# Shaping a nanobody against S-adenosylmethionine decarboxylase

The target is S-adenosylmethionine decarboxylase from Candidatus Saccharibacteria, possibly a single domain of it.

Target sequence: MKAERLQTMTFKITGGSTVCLNSRIVVQQALREIAWRVGLSAVRSVSHDYVPYGIGVALLLPEAHIAARTWPETGLAYVTMTTCQPVENEMISSLERVLGAAFVAEQVETGVVNL

Starting nanobody, numbered sequentially along the chain: EVQLQESGGGLVQAGGSLRLSCAASGSISNSFSTGWYRQAPGKQREVVAVIFSTGFTIYVDSVKGRFTISRDNAKNTVYLQMNSLKPEDTAVYYCNVLRRVRGGSEEWGKGTLVTVSS

Backbone model:
């Protein structure tokens, strides 16, 4: 019913802190904050600590999901988010600031696909 | 909008201690994160310590065990206790707050200089 339009966003984080990008708790907090800002709460989550470095986290939301993968060694991370309700550009900028602050990033770039 | 003002910087000999304070002009109790960053001459700004709304803290490896971040929400103030200071800690230290408000932006202080002499 509420899934008439599907929006997918990919955030590319560059120049991020090695310490922050290699912390499961930091990555989890960042994704939960993104969910909160769009009015959603995680139903379930899964995470994985990669060897030698890197964090993967996926959150299942009521009608959406958010996932992240980090490469602390190069300061890189990707965060992907799918929603059933379009997110306005002003909100996308707010999400970029959350990711930039959480990972102490030099840059956050966003691509949006509407289907 | 919240304005941030750092204080407590200065000249100190190696092995010494300083306590930095960051006073906010308004409430910071509803913040996603608050933190201390530093920038040495000719270098990029780097994280020193961050405290998240959950109470979780992050420190860069070079300051672990020597620096402690804390927050006093009643005083709208964030602190950085710096012990066992080294010459490589010399930098301008900045306070940062990311509040949990829709459309809100990061707030940065103007910085306070810490010089550690050998």
């Amino acid at each position: 019913m509420k899934a008439e339009r599907l929006q997918t966003m990919t955030f590319k984080i560059t120049g991020g802190s090695t310490v922050c990008l290699n912390s499961r708790i930091v990555v989890q907090q960042a994704l939960r904050e993104i969910a909160w800002r769009v009015g959603l709460s995680a139903v379930r989550s899964v995470s994985h600590d990669y060897v030698p470095y890197g964090i993967g986290v996926a959150l299942l939301l009521p009608e959406a999901h958010i996932a992240a993968r980090t490469w602390p060694e190069t300061g890189l991370a990707y965060v992907t988010m799918t929603t059933c309700q379009p997110v306005e550009n002003e909100m996308i900028s707010s999400l970029e600031r959350v990711l930039g602050a959480a990972f102490v990033a030099e840059q956050v770039e966003t691509g949006v696909v509407n289907l | 909008e919240v304005q941030l003002q750092e204080s407590g910087g200065g000249l100190v000999q190696a092995g010494g201690s300083l306590r930095l304070s960051c006073a906010a002009s308004g409430s910071i109790s509803n913040s996603f994160s608050t933190g201390w960053y530093r920038q040495a001459p000719g270098k990029q700004r780097e994280v020193v310590a961050v405290i998240f709304s959950t109470g979780f803290t992050i420190y860069v490896d070079s300051v672990k065990g020597r620096f402690t971040i804390s927050r006093d929400n009643a005083k709208n103030t964030v602190y950085l206790q710096m012990n066992s200071l080294k010459p490589e800690d010399t930098a301008v230290y900045y306070c940062n707050v990311l509040r949990r408000v829709r459309g809100g932006s990061e707030e940065w202080g103007k910085g306070t200089l810490v010089t550690v002499s050998s």

Every structure and binding outcome here is computed, and none comes from an experiment.

## CDR2 and the CDR3 loop

The first candidate changes the binder with I58->F and R99->F. In CDR2, I58 rests against the target's V19 and V26, while R99 in CDR3 makes a backbone hydrogen bond to the target's R37. Is the predicted binding stronger, weaker or unchanged?

Much stronger, and this becomes the parent sequence. F58 reaches the target's S17, C20 and V104, and F99 keeps the backbone bond. The larger ring may fill that patch better, though the two changes cannot be credited separately.

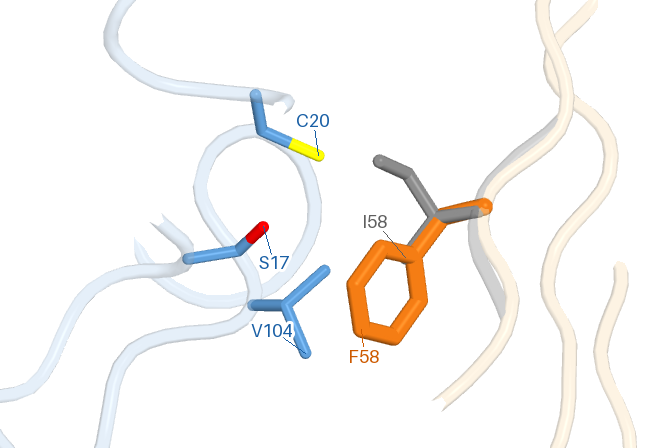
I58->F by the target's S17, C20 and V104, with the old binder laid onto the new pose; in close-ups, old side chains are gray, new ones orange and target residues blue. Here and below, any dashes link polar atoms that lie close in one sampled model; only those that persist from model to model count as bonds in the text.

Next come I28->L, R102->P and S105->R. I28 has no steady contact and S105 grazes the target's R37, while R102 lies against W36 and R37 and hydrogen-bonds to W36's backbone. Does the model find these changes harmful or helpful?

Very harmful. P102 keeps only W36, neither L28 nor R105 engages the target, and the binder's V101 loses its backbone bond to R37. CDR3 probably sits less securely.

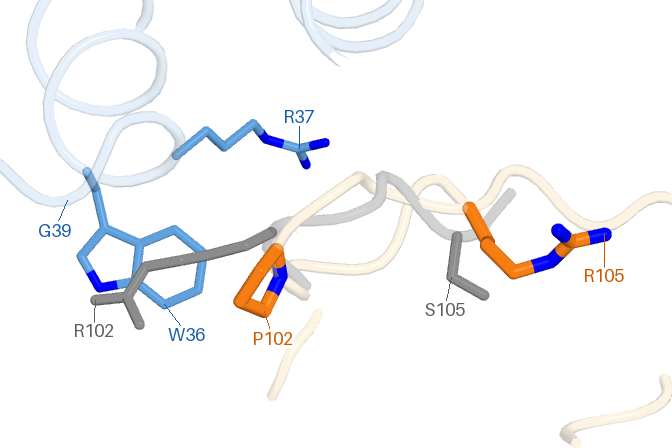
R102->P and S105->R near the target's W36, R37 and G39.

F99 bonds to the target's R37 through its backbone, and R102 touches W36 and R37. Are F99->R and R102->P together predicted to impair binding?

Yes, so the parent sequence stays. R99 keeps the backbone bond, but P102 only brushes W36. A new backbone bond from the binder's G103 to the target's S94 apparently cannot compensate, and either change could be responsible.

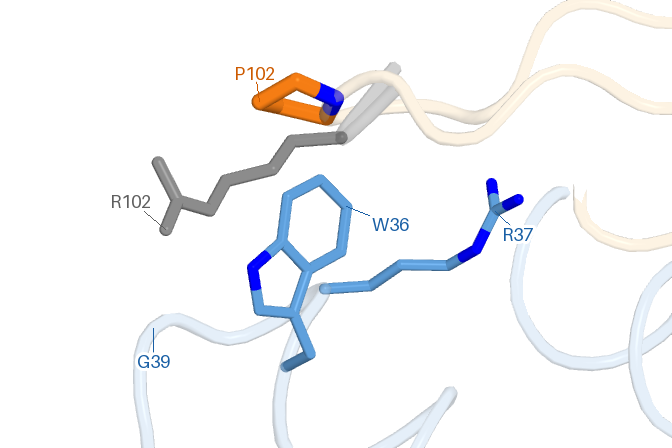
R102->P near the target's W36, R37 and G39.

F58 covers the target's S17, C20 and V104. R100 touches W36 and forms a salt bridge with the target's E33, and V101 makes a backbone bond to R37. After F58->Y, R100->S and V101->G, how well is the binder expected to bind?

Probably better, and all three changes carry forward. Y58 keeps the same neighbours, while S100 and the G101 backbone both hydrogen-bond to E33. The binder's E106 also gains a salt bridge with the target's R97. Smaller residues may let the loop settle closer to the helix.

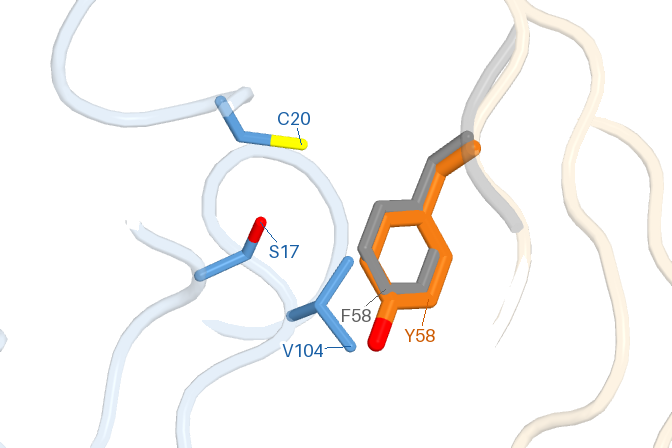
F58->Y beside the target's S17, C20 and V104.

The next candidate combines F56->R, S100->D and G104->A. F56 lies against the target's V19, S23 and V26, S100 bonds to E33, and G104 grazes R37. Would you expect a gain or a loss?

A large predicted loss, with a different pose. R56 has no steady partner, D100 moves to the target's T18 and V19, and A104 meets T74. Putting a charge on a largely hydrophobic patch and an acid beside E33 could each disfavor the earlier pose.

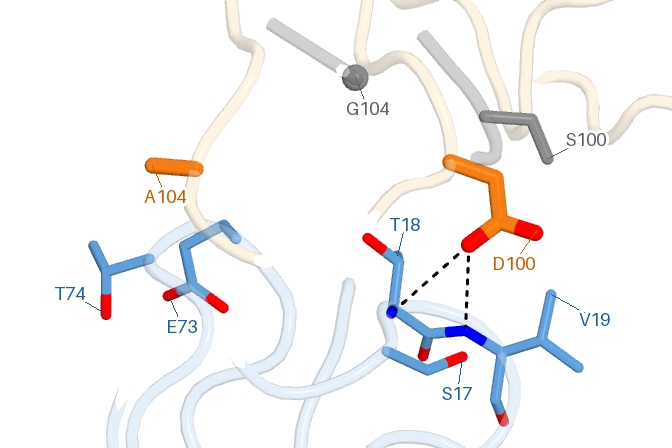
S100->D and G104->A near the target's T18, V19 and T74, with the old binder laid onto the new pose.

T54 in CDR2 touches the target's I25 and Q29, and R102 now lies against R37 and G39. How would you rate T54->W with R102->P: helps, hurts or neutral?

The pair is predicted to help, giving a new parent sequence. W54 spans the target's I25, V26 and Q29. P102 and S100 rest against W36, and the binder's G104 gains a backbone bond to R37. The broad indole is a plausible contributor, while proline, present in two earlier losses, may depend on the surrounding loop.

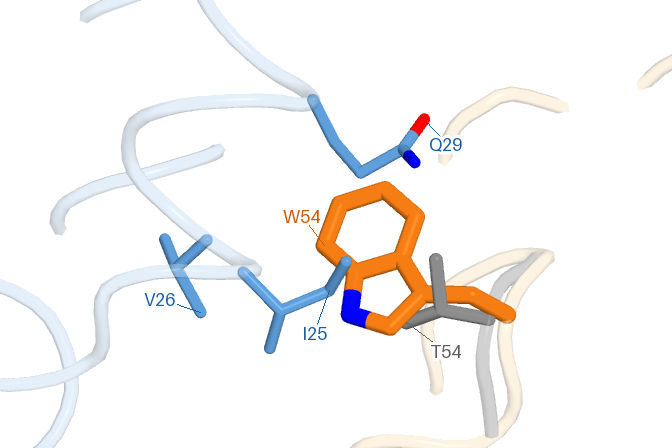
T54->W against the target's I25, V26 and Q29.

## The CDR3 glycines and the CDR2 rings

The binder's G101 and G104 make backbone hydrogen bonds to the target's E33 and R37, respectively. Do G101->L and G104->Y give a stronger, weaker or unchanged binder in the model?

Much weaker. Both bonds disappear, L101 only skims the helix, and Y104 finds no steady contact. Glycine allows close approaches and backbone angles that these larger residues probably cannot match.

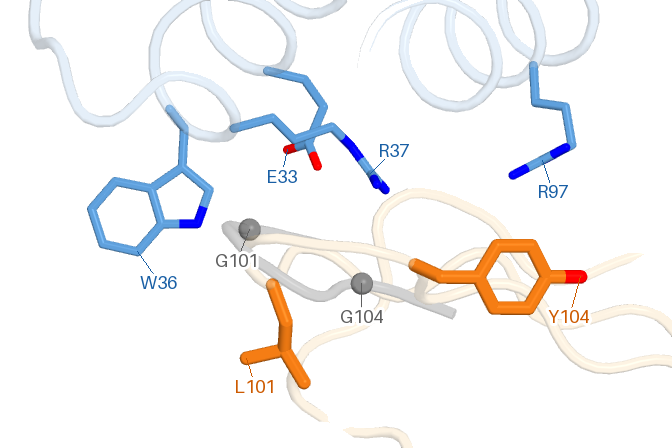
G101->L and G104->Y near the target's E33, W36, R37 and R97.

Now take W54->I, Y58->E and S100->R. W54 covers the target's I25, V26 and Q29, Y58 covers S17, C20 and V104, and S100 engages E33 and W36. Is the predicted effect harmful or helpful?

Severely harmful. No reliable pose emerges, so there are no new contacts to read. Removing two rings, one in exchange for a charge, may strip away too much hydrophobic surface.

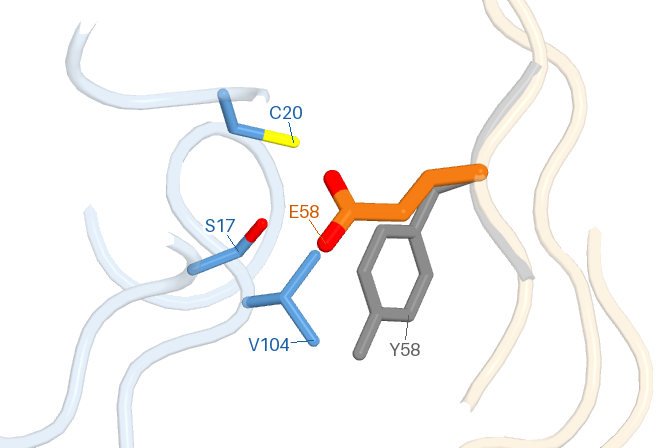
Y58->E near the target's S17, C20 and V104, with the variant laid onto the earlier design's pose.

F52 in CDR2 rests on the target's A101 and A102, and W54 on I25, V26 and Q29. Does the model suggest that F52->W with W54->T impairs binding?

Yes, it does. W52 reaches the target's C20, Q29, A102 and V104, while T54 hydrogen-bonds to Q29 but misses V26. The new contacts do not explain the loss, though giving up the ring at 54 may matter.

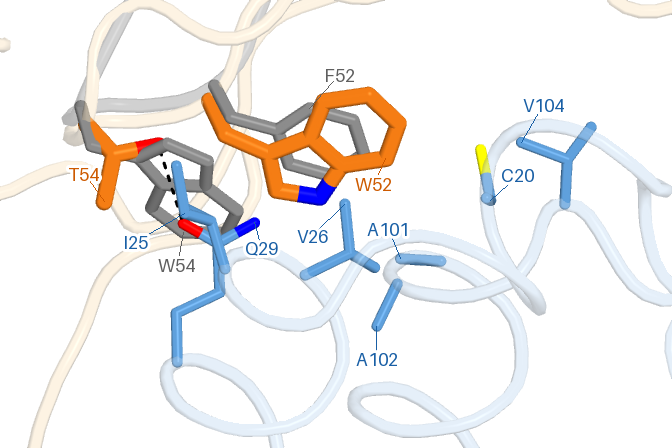
F52->W and W54->T among the target's C20, I25, V26, Q29, A102 and V104.

The binder's F99 and G104 make backbone bonds to the target's R37, and G101 makes one to E33. After F99->T, G101->R and G104->S, what is the predicted binding?

Probably far poorer. T99 keeps its bond, and S104 bonds to the target's R37 and S94. However, R101 loses the bond to E33, and both S100 and P102 leave W36. The loop tip seems to need a close fit more than an opposite charge near E33.

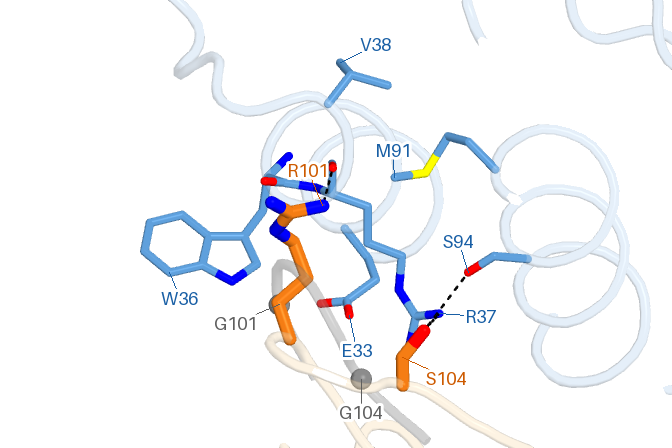
G101->R and G104->S near the target's E33, W36, R37 and S94.

The binder's S33, in CDR1, just reaches the target's A101, and G101 bonds to the target's E33. Would you call S33->T with G101->L a gain or a loss?

Seemingly a heavy loss in predicted binding. T33 adds little, the pose shifts, and L101 loses the backbone bond. All three candidates replacing G101 lose that bond and S100's contact with W36, which points to the glycine, although none changes it alone.

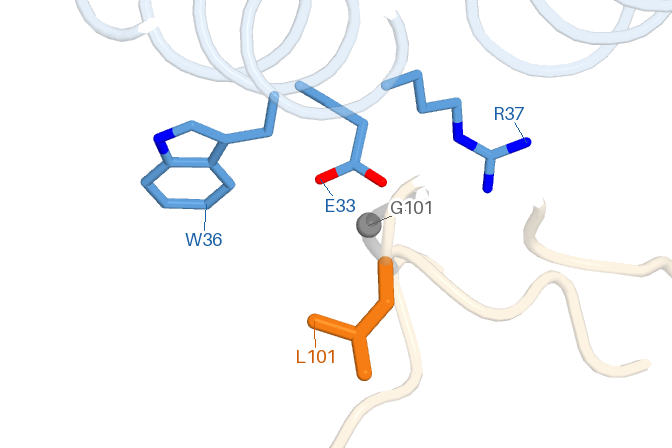
G101->L near the target's E33, W36 and R37.

## CDR1 and the surrounding loops

This candidate carries F32->Y, S33->L and S100->M. In CDR1, F32 nestles among the target's A30, E33, V98 and A102, and S33 grazes A101. S100 engages E33 and W36. Does the set help, hurt or leave the prediction alone?

It hurts. L33 meets the target's A101, but F52 loses it, and Y32 loses A30. M100 keeps W36 without bonding to E33, so the extra bulk may not repay the missing hydrogen bond.

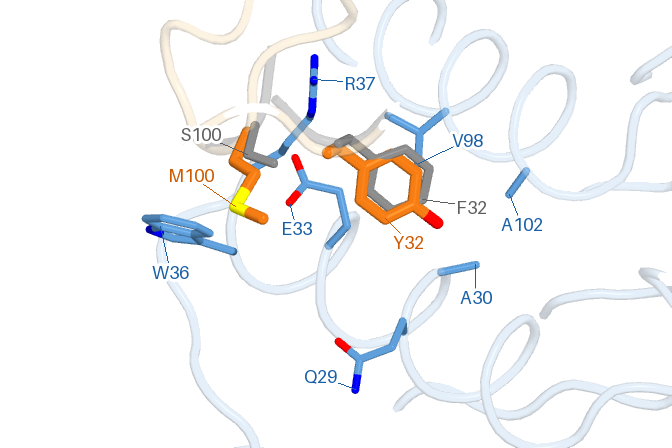
F32->Y and S100->M near the target's A30, E33, W36, V98 and A102.

The binder's F52 touches the target's A101 and A102, and its P102 touches W36. Where do F52->L and P102->G fall: stronger, weaker or unchanged predicted binding?

Far weaker. L52 leaves the alanines for the target's V26, and G102 gives up W36. Shorter reach in CDR2 and a floppier CDR3 could both contribute.

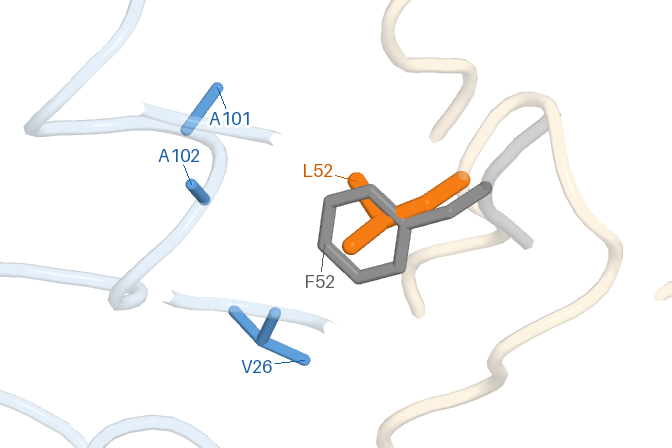
F52->L near the target's V26, A101 and A102.

F56 covers the target's V19, S23 and V26, while S100 holds E33 and W36. Are F56->R and S100->P expected to be harmful or helpful?

Very harmful, and the model cannot place the binder with confidence. Arginine again seems ill-suited to the valines, and proline lacks the serine's hydrogen-bond donors.

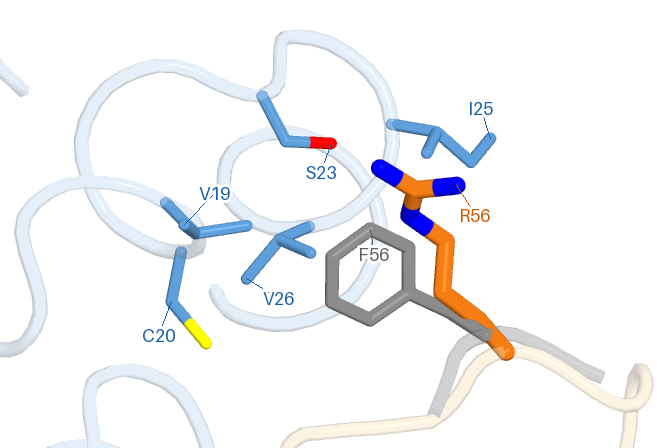
F56->R near the target's V19, S23 and V26, with the variant laid onto the earlier design's pose.

Consider F32->Q, L98->I and E106->D. F32 sits among the target's A30, E33, V98 and A102, L98 makes only glancing contacts, and E106 pairs with the target's R97. Is predicted binding impaired?

Yes, greatly. D106 preserves the salt bridge and I98 stays marginal. Q32 bonds to the backbone of the target's V98 but loses A30 and A102, making the missing ring the likeliest cause.

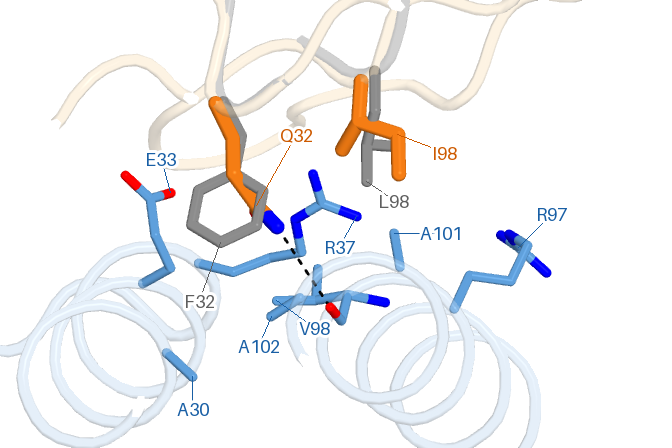
F32->Q and L98->I near the target's A30, E33, R97, V98 and A102.

F32 fills that same site, Y58 covers the target's S17, C20 and V104, and the binder's G104 bonds to R37. After F32->L, Y58->W and G104->V, how well should the binder bind in the model?

Probably much less well. W58 keeps the patch and adds a hydrogen bond to S17, but L32 misses the target's A30 and A102, and V104 in the binder loses the backbone bond. Hydrophobicity alone may not be enough at position 32.

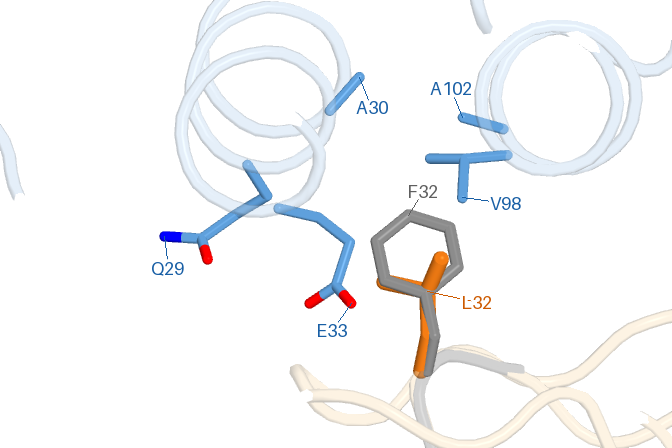
F32->L near the target's A30, E33, V98 and A102.

S100 bonds to the target's E33 and touches W36, and G104 bonds to R37. In your view, are S100->R and G104->K a predicted gain or loss?

Seemingly a loss. R100 forms a salt bridge with E33 and keeps W36, but K104 has no steady contact. The lost backbone bond, or a positive charge near the target's R37, may outweigh the new ion pair.

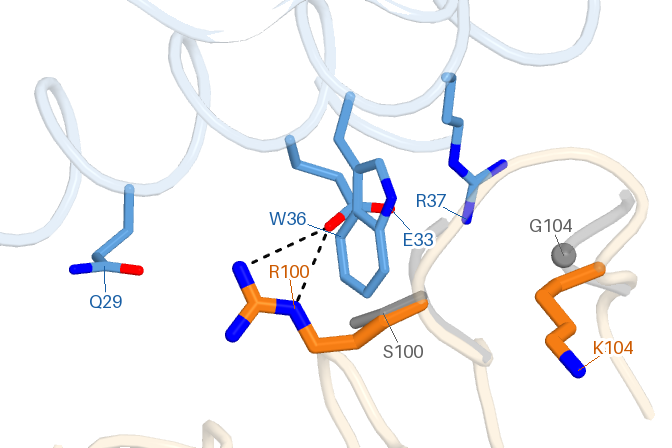
S100->R and G104->K near the target's E33, W36 and R37.

F32 meets the target's A30, E33, V98 and A102, and Y58 meets S17, C20 and V104. How does the model rate F32->I with Y58->K: helps, hurts or neutral?

It hurts badly, leaving no trustworthy pose. Branched isoleucine and charged lysine are probably poor substitutes for flat rings on these largely nonpolar surfaces.

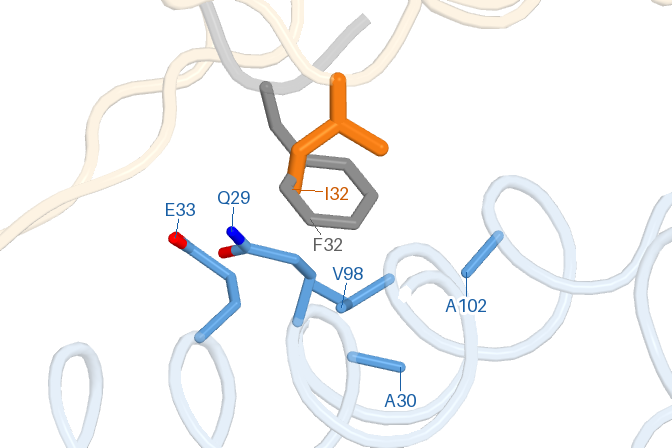
F32->I near the target's A30, E33, V98 and A102.

S100 and P102 both touch the target's W36, and S100 also bonds to E33. With S100->L and P102->S, is the predicted binder stronger, weaker or unchanged?

Much weaker, with no dependable placement. Leucine cannot replace the hydroxyl, and serine lacks proline's rigid ring, so the loop may lose both an anchor and its shape.

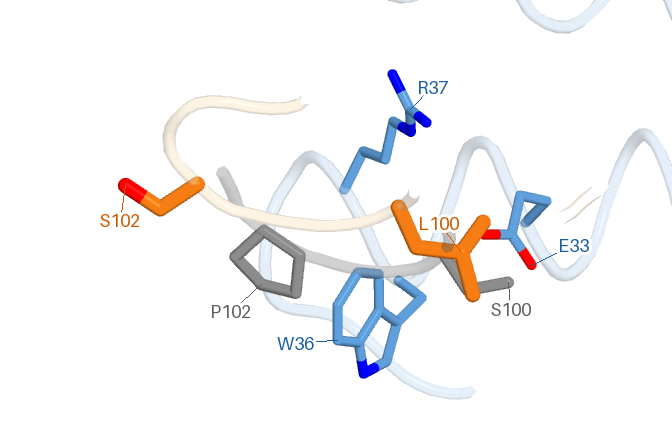
S100->L and P102->S near the target's E33, W36 and R37.

## What the target wants from a binder

The best design is the parent sequence carrying T54->W, I58->Y, R99->F, R100->S, V101->G and R102->P. Its interface is confidently modelled, and its predicted binding is far better than the starting nanobody's.

Final sequence: EVQLQESGGGLVQAGGSLRLSCAASGSISNSFSTGWYRQAPGKQREVVAVIFSWGFTYYVDSVKGRFTISRDNAKNTVYLQMNSLKPEDTAVYYCNVLFSGPGGSEEWGKGTLVTVSS

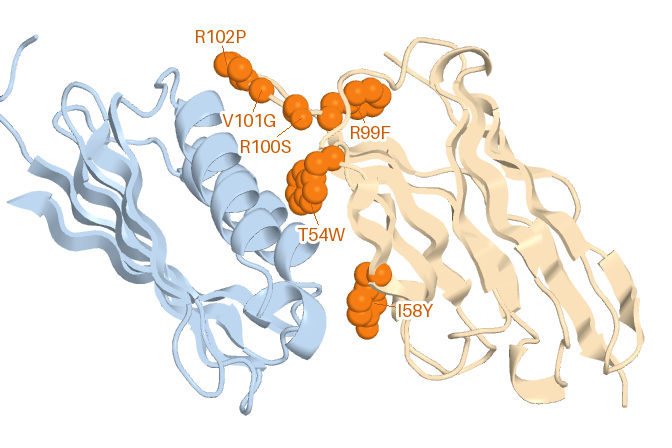
The final complex, with the target pale blue, the binder pale orange and side chains that differ from the start as orange spheres.

The predictions favor aromatic rings in CDR1 and CDR2. The binder's F32 fits among the target's A30, E33, V98 and A102, and F52 covers A101 and A102. W54 and F56 share the surface around V26, while tyrosine or phenylalanine at 58 covers S17, C20 and V104.

In CDR3, they favor a compact loop. The binder's S100 and G101 hydrogen-bond to the target's E33, the backbones of F99 and G104 bond to R37, and P102 rests on W36 in this version of the loop. The acidic E106 pairs with the target's R97.

Because every candidate combines changes, single-position preferences remain inferences. The predictions argue against charges at binder positions 56 and 58, replacing the ring at 32, adding side chains at 101 or 104, and trading S100 for an acidic or nonpolar residue.